# Designing an antibody Fv against arsenite S-adenosylmethyltransferase

The target is arsenite S-adenosylmethyltransferase from Bacteroidota: MIFKALRSNMDVDDSVFDDIYPSKIKQLAERHWTPVHVAKMAAEYLVESPMDKVLDIGAGAGKFCLVGASCTQGMFYGVEQRESLVELSNGLAEKHQVHNVAFIHGNIDEICFSYYDAFYFGIWS

The starting Fv, with heavy (HC) and light (LC) chains each numbered sequentially: VH: QVQLQESGPGLVKPSQTLSLTCSFSGFSISKYNSFSGWIRQPSGKGLEWLAHIGYADNTYYNPSLKSRLTISKDTSKNQVSLKITSVTAADTAVYFCAHIKKSVIDEYYWGQGTLVTVSS VL: DIQMTQSTSSLSASVGDRVTITCRASQSVGFGLNWYQQKPGKAVKLLIYYINHLQSGVPSRFSGSGSGTDYTLTISSLQQEDFATYFCQQFNYPSATFGQGTKLEIK

A model of the two together, with the target as the first chain:
């Protein structure tokens, strides 16, 4: 439902979107996460052509990538150091049928930057 | 190394239930954004997708066969299974399991296939 | 459900030829378009995923292109080992379907 609305370029409130997350994770979203409308604008700016590859460095719980993959024709990748968040984010992507996204457990040092067309720095700590 | 191994009965009588199991080695099916599933190929014919199951346990079936198919995942055994009810000669095929691990570069894995013959 | 059509069931070519194999979808497939190779008695091998992404270990003479409903697999200079049957597949979640296959034969 939420992701279908995003694919139809409809507005989705942060409180509605963030309900996909466990309560502890959702509580952190209010202080640290990119709002849905900002994520949408940034993703639309970064995706210039269909299948452009966007890397979110420090993906956190995956909100930017999930929003961007839903509202654009781009491919979204999130690198995150915390394995439990990578597992959560990949699980949510599959659960909600967001297919043009992948979350990778890793460090910035391991990234082949030439593979990607655009970059986003997620704010998550 | 990642390997997929199909296991099945070889021969099944018409009207019975065909049960297939895919065993994974070299990685855990519970750890990644991934899809596991089944494809079959009758002798001398093309490939027919049957079903797949995702990381979050969503199940997806070929609509023309959906009423006869059940796919399941057992993460403790690292296995994915398929049941096909009420088999006929049309279900005779080589059955492949396949796995897609989604990452920066997606990784696709196929088993070698197992022949199942439906015959009296 | 999305139907995948490979209108050419068999194609004859010589070593060194440039070969193009086509695939048409009944509706747009988005990103989820793959190409597979199968030799007689051998396992199915992925060549191309997401329309134009070359699978690891696949020679660079293979490439994919297309959009919307029309897709192609190109072999820029055919080698002896490339004689096989080629299948396209859509995997535009939640379903997957295959084309009928195109058999590439020695001329």
């Amino acid at each position: 439902m939420i992701f279908k609305a995003l694919r139809s370029n409809m507005d989705v409130d942060d409180s509605v979107f963030d309900d996909i997350y466990p309560s502890k994770i959702k509580q952190l979203a209010e202080r640290h996460w990119t709002p849905v409308h900002v994520a949408k604008m940034a993703a639309e700016y970064l995706v210039e052509s269909p299948m452009d590859k966007v890397l979110d460095i420090g993906a956190g719980a995956g909100k930017f990538c999930l929003v961007g993959a839903s509202c654009t024709q781009g491919m979204f990748y999130g690198v995150e150091q915390r394995e439990s968040l990578v597992e959560l984010s990949n699980g949510l992507a599959e659960k909600h049928q967001v297919h043009n996204v992948a979350f990778i457990h890793g460090n910035i040092d391991e990234i082949c930057f030439s593979y990607y067309d655009a970059f986003y720095f997620g704010i998550w700590s | 190394q990642v390997q997929l191994q199909e296991s099945g009965p070889g021969l099944v009588k018409p009207s019975q239930t065909l049960s297939l199991t895919c065993s994974f080695s070299g990685f855990s099916i519970s750890k990644y954004n991934s899809f596991s599933g089944w494809i079959r190929q009758p002798s001398g014919k093309g490939l027919e997708w049957l079903a797949h199951i995702g990381y979050a346990d969503n199940t997806y079936y070929n609509p023309s066969l959906k009423s006869r198919l059940t796919i399941s995942k057992d993460t403790s055994k690292n296995q994915v299974s398929l049941k096909i009810t009420s088999v006929t000669a049309a279900d005779t095929a080589v059955y492949f399991c396949a796995h897609i691990k989604k990452s920066v570069i997606d990784e696709y894995y196929w088993g070698q296939g197992t022949l199942v013959t439906v015959s009296s | 459900d999305i139907q995948m059509t490979q209108s050419t069931s068999s194609l004859s070519a010589s070593v060194g030829d440039r070969v193009t194999i086509t695939c048409r979808a009944s509706q747009s497939v988005g990103f989820g378009l793959n190409w597979y190779q199968q030799k007689p008695g051998k396992a199915v091998k992925l060549l191309i995923y997401y329309i134009n992404h070359l699978q690891s270990g696949v020679p660079s003479r293979f490439s994919g292109s297309g959009s919307g409903t029309d897709y192609t697999l190109t072999i820029s200079s055919l080698q002896q080992e490339d004689f096989a049957t080629y299948f396209c597949q859509q995997f535009n979640y939640p379903s997957a379907t295959f084309g009928q296959g195109t058999k590439l034969e020695i001329k």

All structures and binding effects here are computed rather than measured, so they may be mistaken.

## The heavy- and light-chain loops

The starting design has no reliably modelled position on the target, so its residues have no assignable contacts. What does HC K31I do in CDR-H1?

It ranks worse. Trading the charge for a hydrophobic side chain leaves the pose unresolved, and no contacts explain the decline.

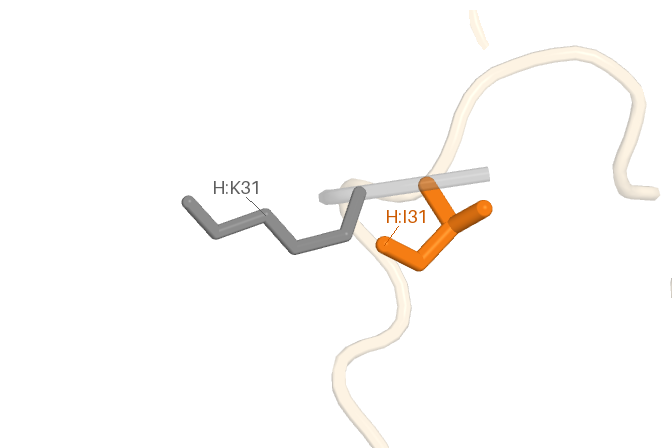
HC K31I, with the old binder laid onto the new pose, the old side chain gray and the new one orange; target residues, blue in close-ups, are too distant to appear. Throughout, dashed lines are the polar contacts of just the one model drawn; the text goes by what most predictions agree on, which may be fewer bonds.

How does HC F35Q+K102I+V104I with LC Y93Q fare, removing two aromatic rings and making CDR-H3 more hydrophobic?

The calculation disfavors it relative to the start. Placement stays uncertain, and no single mutation can be blamed.

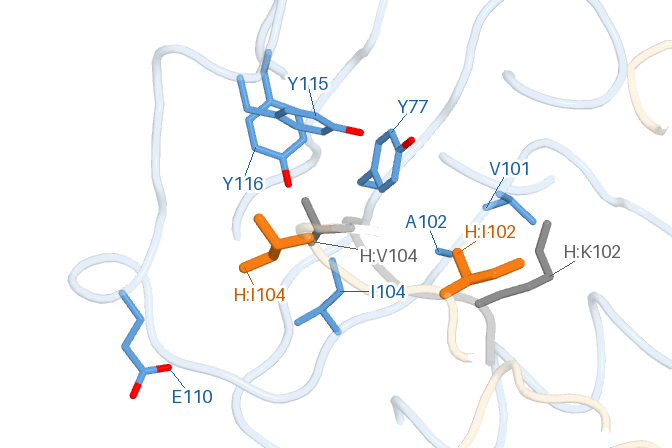
HC K102I+V104I near target Y77, V101, A102, Y115 and Y116.

What if four aromatic residues change, through HC Y55F with LC F31N+Y50F+Y93E?

Predicted binding is weaker. Two tyrosines lose their hydroxyls and two other rings give way to polar groups, but without a dependable pose the cause is unclear.

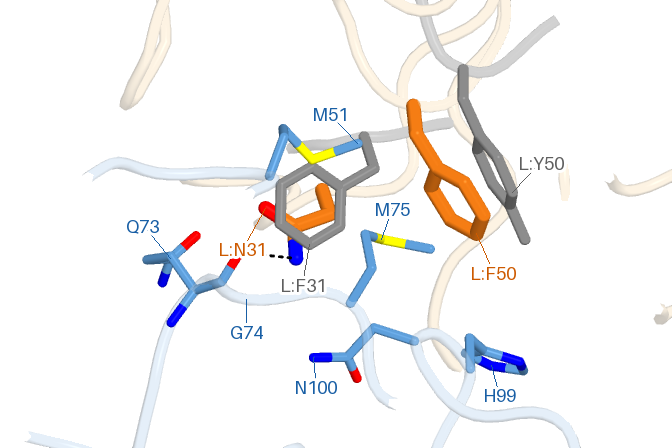
LC F31N+Y50F near target M51, Q73, M75 and N100.

How does HC F35Y+A56L+S103G+V104I, which alters all three heavy-chain loops, compare with the start?

It is predicted to be deleterious, again without a settled pose to interpret. The start remains the best design so far.

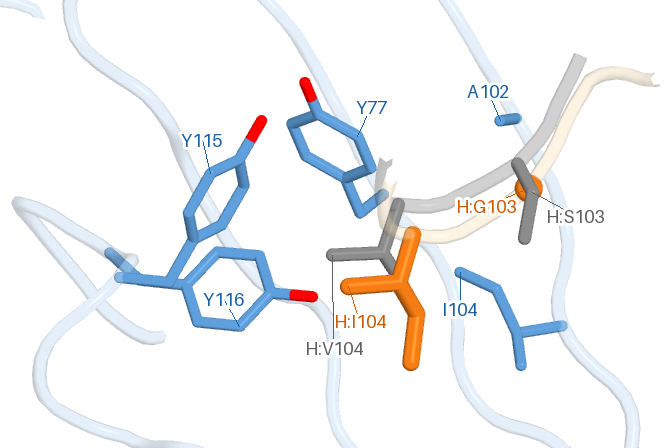
HC S103G+V104I near target Y77, A102, I104, Y115 and Y116.

## Around target E94, Q97 and H99

What happens when LC N92Y replaces a small CDR-L3 amide, which has no assignable contacts, with an aromatic ring?

Predicted affinity rises, and the mutation is kept. The model now places the Fv with LC Y92 against target H99. The broad ring plausibly offers the histidine more packing surface than asparagine does.

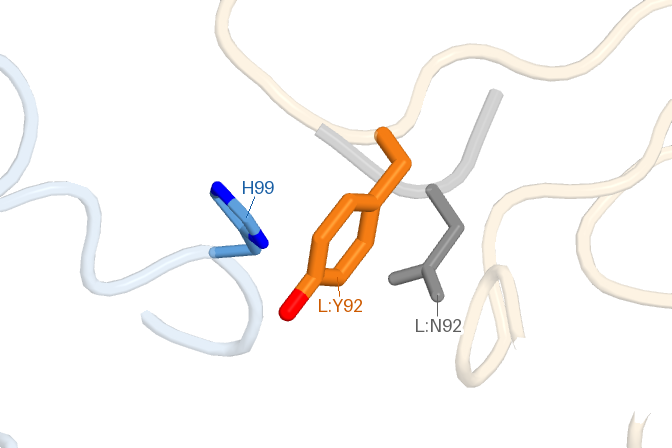
LC N92Y beside target H99.

In CDR-H2, HC Y60 only grazes target E94. What follows from removing its hydroxyl with HC Y60F?

The variant ranks better and becomes the best design so far. HC F60 rests against target Q97, while HC N58 gains a backbone hydrogen bond to target E94 and packing against K95. Losing the hydroxyl may let the loop settle more closely on this helix.

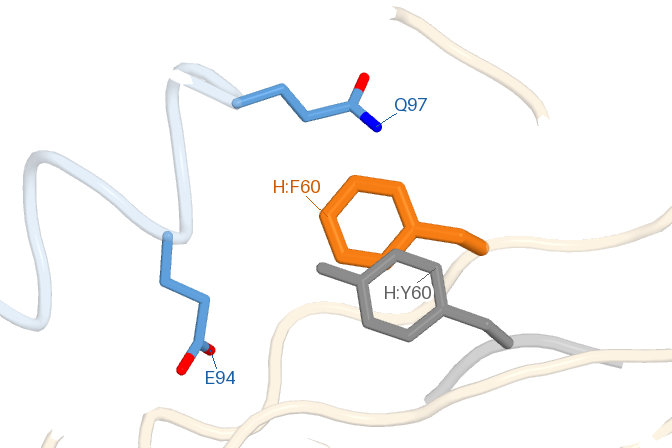
HC Y60F with target E94 and Q97.

## Around target M51, Y77 and N90

LC F31, in CDR-L1, lies against target M51, Q73 and N100. What does LC F31N do alone?

Predicted binding is much weaker, and the pose becomes unreliable. A short polar amide probably cannot replace the ring's packing against the methionine and its neighbors. LC F31 stays.

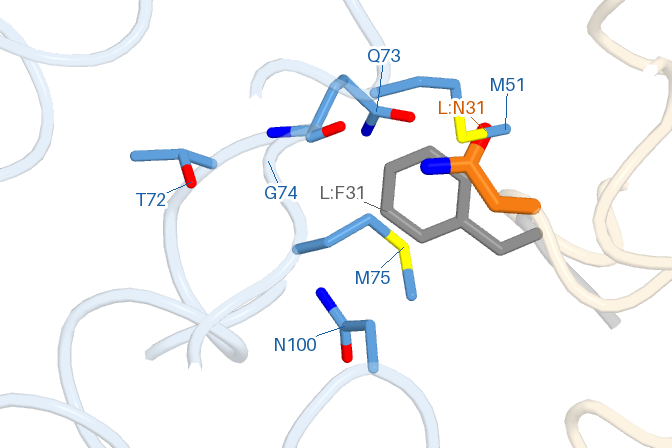
LC F31N laid onto the earlier pose, near target M51, Q73, M75 and N100.

HC V104 packs against target I104 and Y115, with a backbone hydrogen bond to the latter. LC G30 and G32 lack steady contacts, and LC P94 brushes target Q97. How does HC V104I with LC G30R+G32F+P94D fare?

The calculation strongly favors it, and all four mutations carry forward. HC I104 nestles against target Y77, Y115 and Y116, its backbone bonding to target K53. LC R30 hydrogen-bonds to the backbone of target A69, S70 and T72, despite the like charge of target R7 nearby. LC F32 covers target H99 and N100, while LC Y92 loses its H99 packing.

Larger side chains at the two glycines probably fill unused space, and isoleucine suits a tyrosine cluster. None earns individual credit, however, and HC V104I also appears in two earlier disfavored variants.

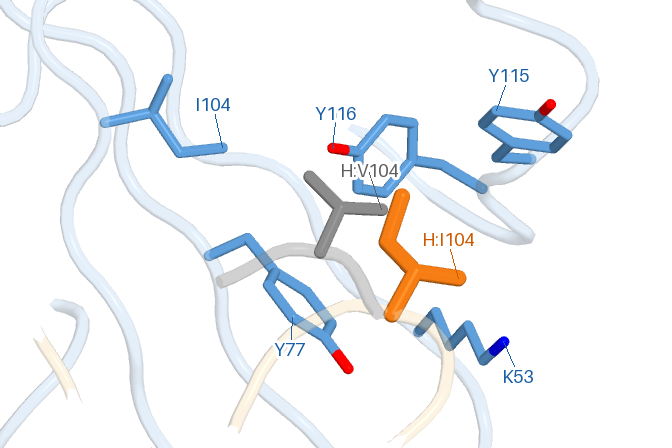
HC V104I among target K53, Y77, I104, Y115 and Y116.

HC Y32 lies along target V86, E87 and N90, and HC N33 meets target A102. LC Y93 packs against target R7 and Q97, its backbone bonding to H99, while LC D94 skims Q97. What comes of HC Y32R+N33L with LC Y93D+D94S?

Predicted affinity falls sharply, and the Fv can no longer be placed with confidence. Exchanging two packing tyrosines for charged residues is a likely cause, though neither exchange is tested alone.

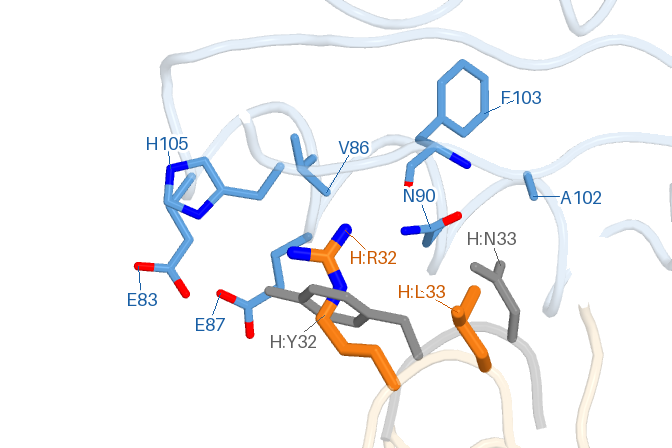
HC Y32R+N33L laid onto the earlier pose, near target V86, E87, N90 and A102.

In CDR-L2, LC Y50 sits against target M51 and M75. What is the effect of LC Y50K?

It ranks far worse, so tyrosine stays. The lysine makes only glancing contact with target M51, M75 and Y77. Despite some gains elsewhere, HC F35 loses its packing and HC H52 its hydrogen bond with target Q97. The methionines probably suit a flat ring better than a flexible, charged chain.

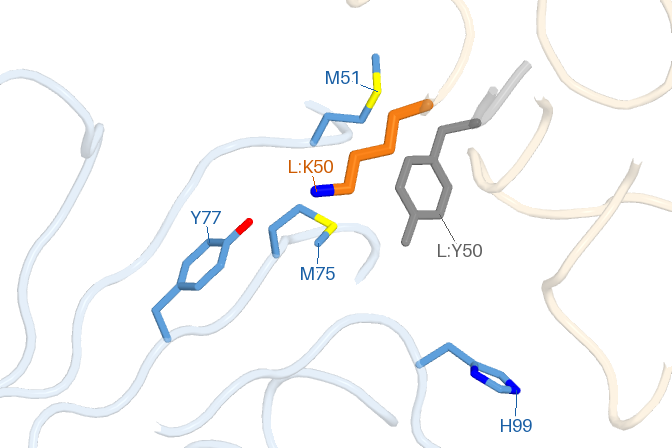
LC Y50K with target M51, M75, Y77 and H99.

## CDR-H2 and the surrounding loops

HC N58 packs against target E94 and K95, hydrogen-bonding to E94 through both backbone and side chain. HC S103 grazes target Y77, and LC H53 contacts target M51. Where does HC N58Y+S103G with LC H53T rank?

It is predicted to be beneficial and becomes the best design so far. HC Y58 keeps the packing and backbone bond but gives up the side-chain bond. HC G103 gains a backbone hydrogen bond to target Y77, while LC T53 has no lasting contact. Glycine's flexibility may let CDR-H3 approach more closely, although the three contributions cannot be separated.

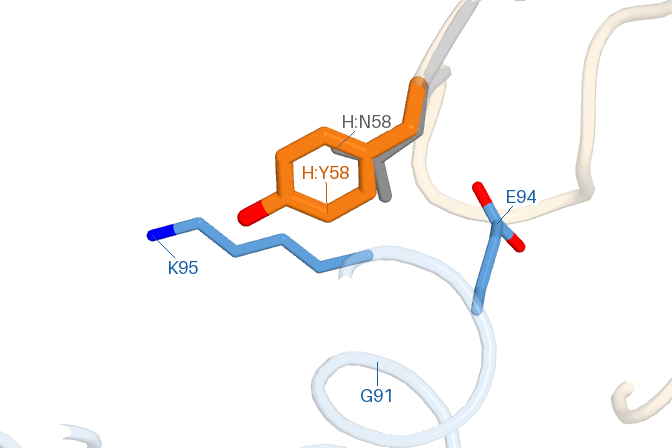
HC N58Y beside target G91, E94 and K95.

HC S34 lightly touches target E94, as LC D94 does target Q97. LC Y50 covers target M51 and M75, and LC F91 meets target H99 through packing and a backbone bond. What does HC S34W with LC Y50D+F91I+D94N do?

This variant is strongly disfavored by the calculation. LC D50 scarcely reaches the methionines, and LC I91 keeps only the backbone bond. HC W34 and LC N94 remain marginal. Lost aromatic packing is the likely cost, consistent with LC Y50K: neither charge appears to suit the methionine patch.

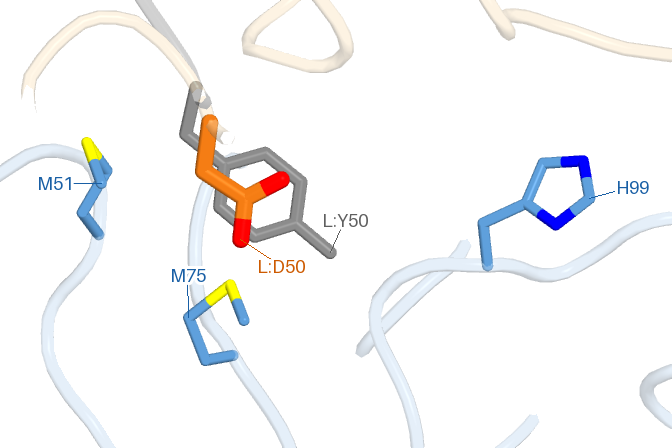
LC Y50D with target M51, M75 and H99.

HC Y58 engages target E94 and K95, HC F60 meets target Q97, and LC F32 spans target H99 and N100. How does HC Y58L+F60S with LC F32L compare?

Predicted binding is far weaker. HC L58 retains only packing against target E94, HC S60 has no steady partner, and LC L32 reaches only target H99. HC H52 also loses its bond to target Q97. Together, the smaller side chains seem unable to cover the surface that the rings do.

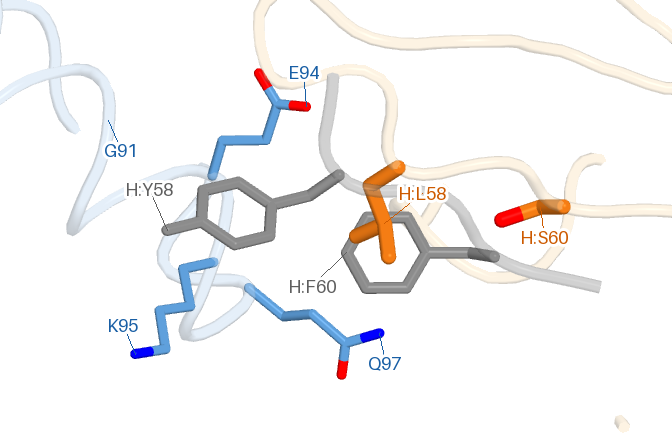
HC Y58L+F60S near target G91, E94, K95 and Q97.

HC G54 just reaches target E94, and LC Y92 leans on target R7. LC Y93 contacts target M1, R7 and Q97, with a backbone bond to H99. What results from HC G54K with LC Y92F+Y93G?

It ranks much worse and yields no trustworthy pose. Deleting the LC Y93 side chain could remove important packing, and HC K54 could crowd the helix, but there are no new contacts to distinguish these explanations.

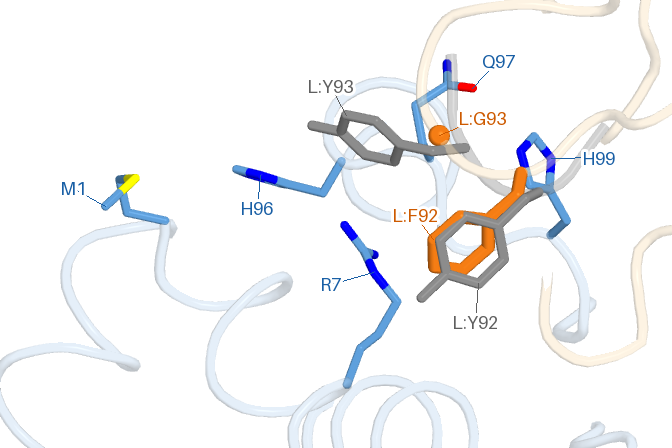
LC Y92F+Y93G laid onto the earlier pose, near target M1, R7, Q97 and H99.

With HC Y32 against target V86, E87 and N90, HC S34 brushing target E94 and HC F60 on target Q97, how does HC Y32I+S34E+F60W fare?

It is predicted to be highly deleterious. HC I32 misses target V86, and HC E34 makes no steady contact, perhaps repelled by target E94. HC W60 spreads across target E94, K95 and Q97, yet HC N33, F35 and Y55 each lose an interaction. Wider contact at one position apparently does not offset the disruption around it.

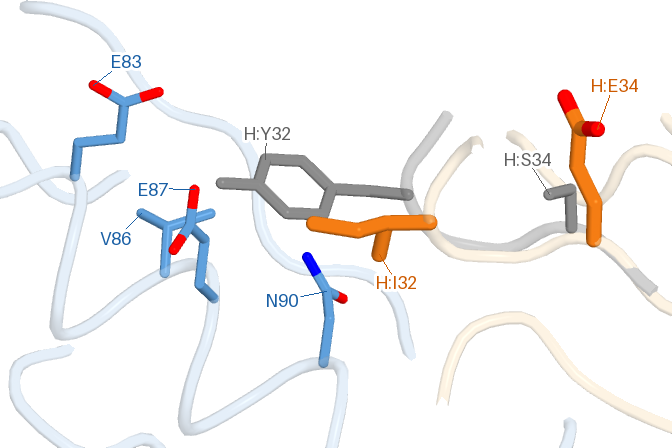
HC Y32I+S34E near target E83, V86, E87 and N90.

## The whole interface

The best design overall carries HC N58Y+Y60F+S103G+V104I and LC G30R+G32F+H53T+N92Y+P94D. It ranks far better than the start and has a confidently predicted interface.

Its sequence is: VH: QVQLQESGPGLVKPSQTLSLTCSFSGFSISKYNSFSGWIRQPSGKGLEWLAHIGYADYTFYNPSLKSRLTISKDTSKNQVSLKITSVTAADTAVYFCAHIKKGIIDEYYWGQGTLVTVSS VL: DIQMTQSTSSLSASVGDRVTITCRASQSVRFFLNWYQQKPGKAVKLLIYYINTLQSGVPSRFSGSGSGTDYTLTISSLQQEDFATYFCQQFYYDSATFGQGTKLEIK

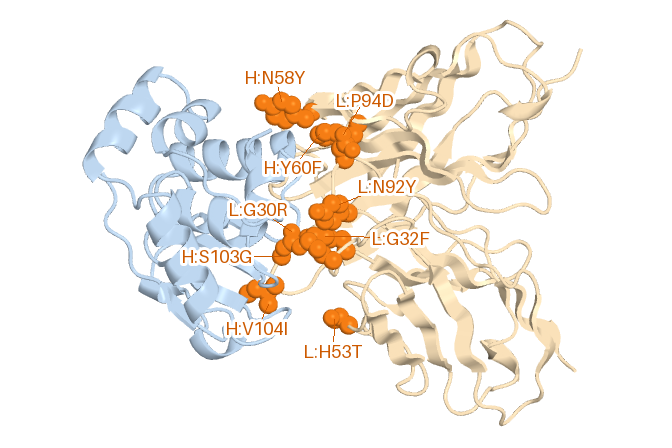
The final complex, with the target pale blue, the binder pale orange and side chains that differ from the start as orange spheres.

The predictions favor broad aromatic packing. The clearest evidence comes from single mutations: LC F31 and Y50 suit the patch around target M51 and M75, and phenylalanine is preferred to tyrosine at HC 60, beside target Q97. Tyrosine is also preferred to asparagine at LC 92, which ends up against target R7. Combined mutations suggest keeping rings at LC 32 and 91 around target H99, at LC 93 by target R7, and at HC 32 and 58 along the target helix from V86 to K95.

The favored model also places hydrophobic HC I104 among target Y77, Y115 and Y116, next to flexible HC G103. Its hydrogen bonds rely largely on backbone: that of HC 55–58 meets target E94, that of CDR-H3 meets target K53 and Y77, and LC R30 reaches the target's own backbone.

The predictions disfavor charged or small polar residues against the methionines and, less certainly, shrinking the other interface rings or putting bulky or charged residues at HC 34 and 54, beside target E94.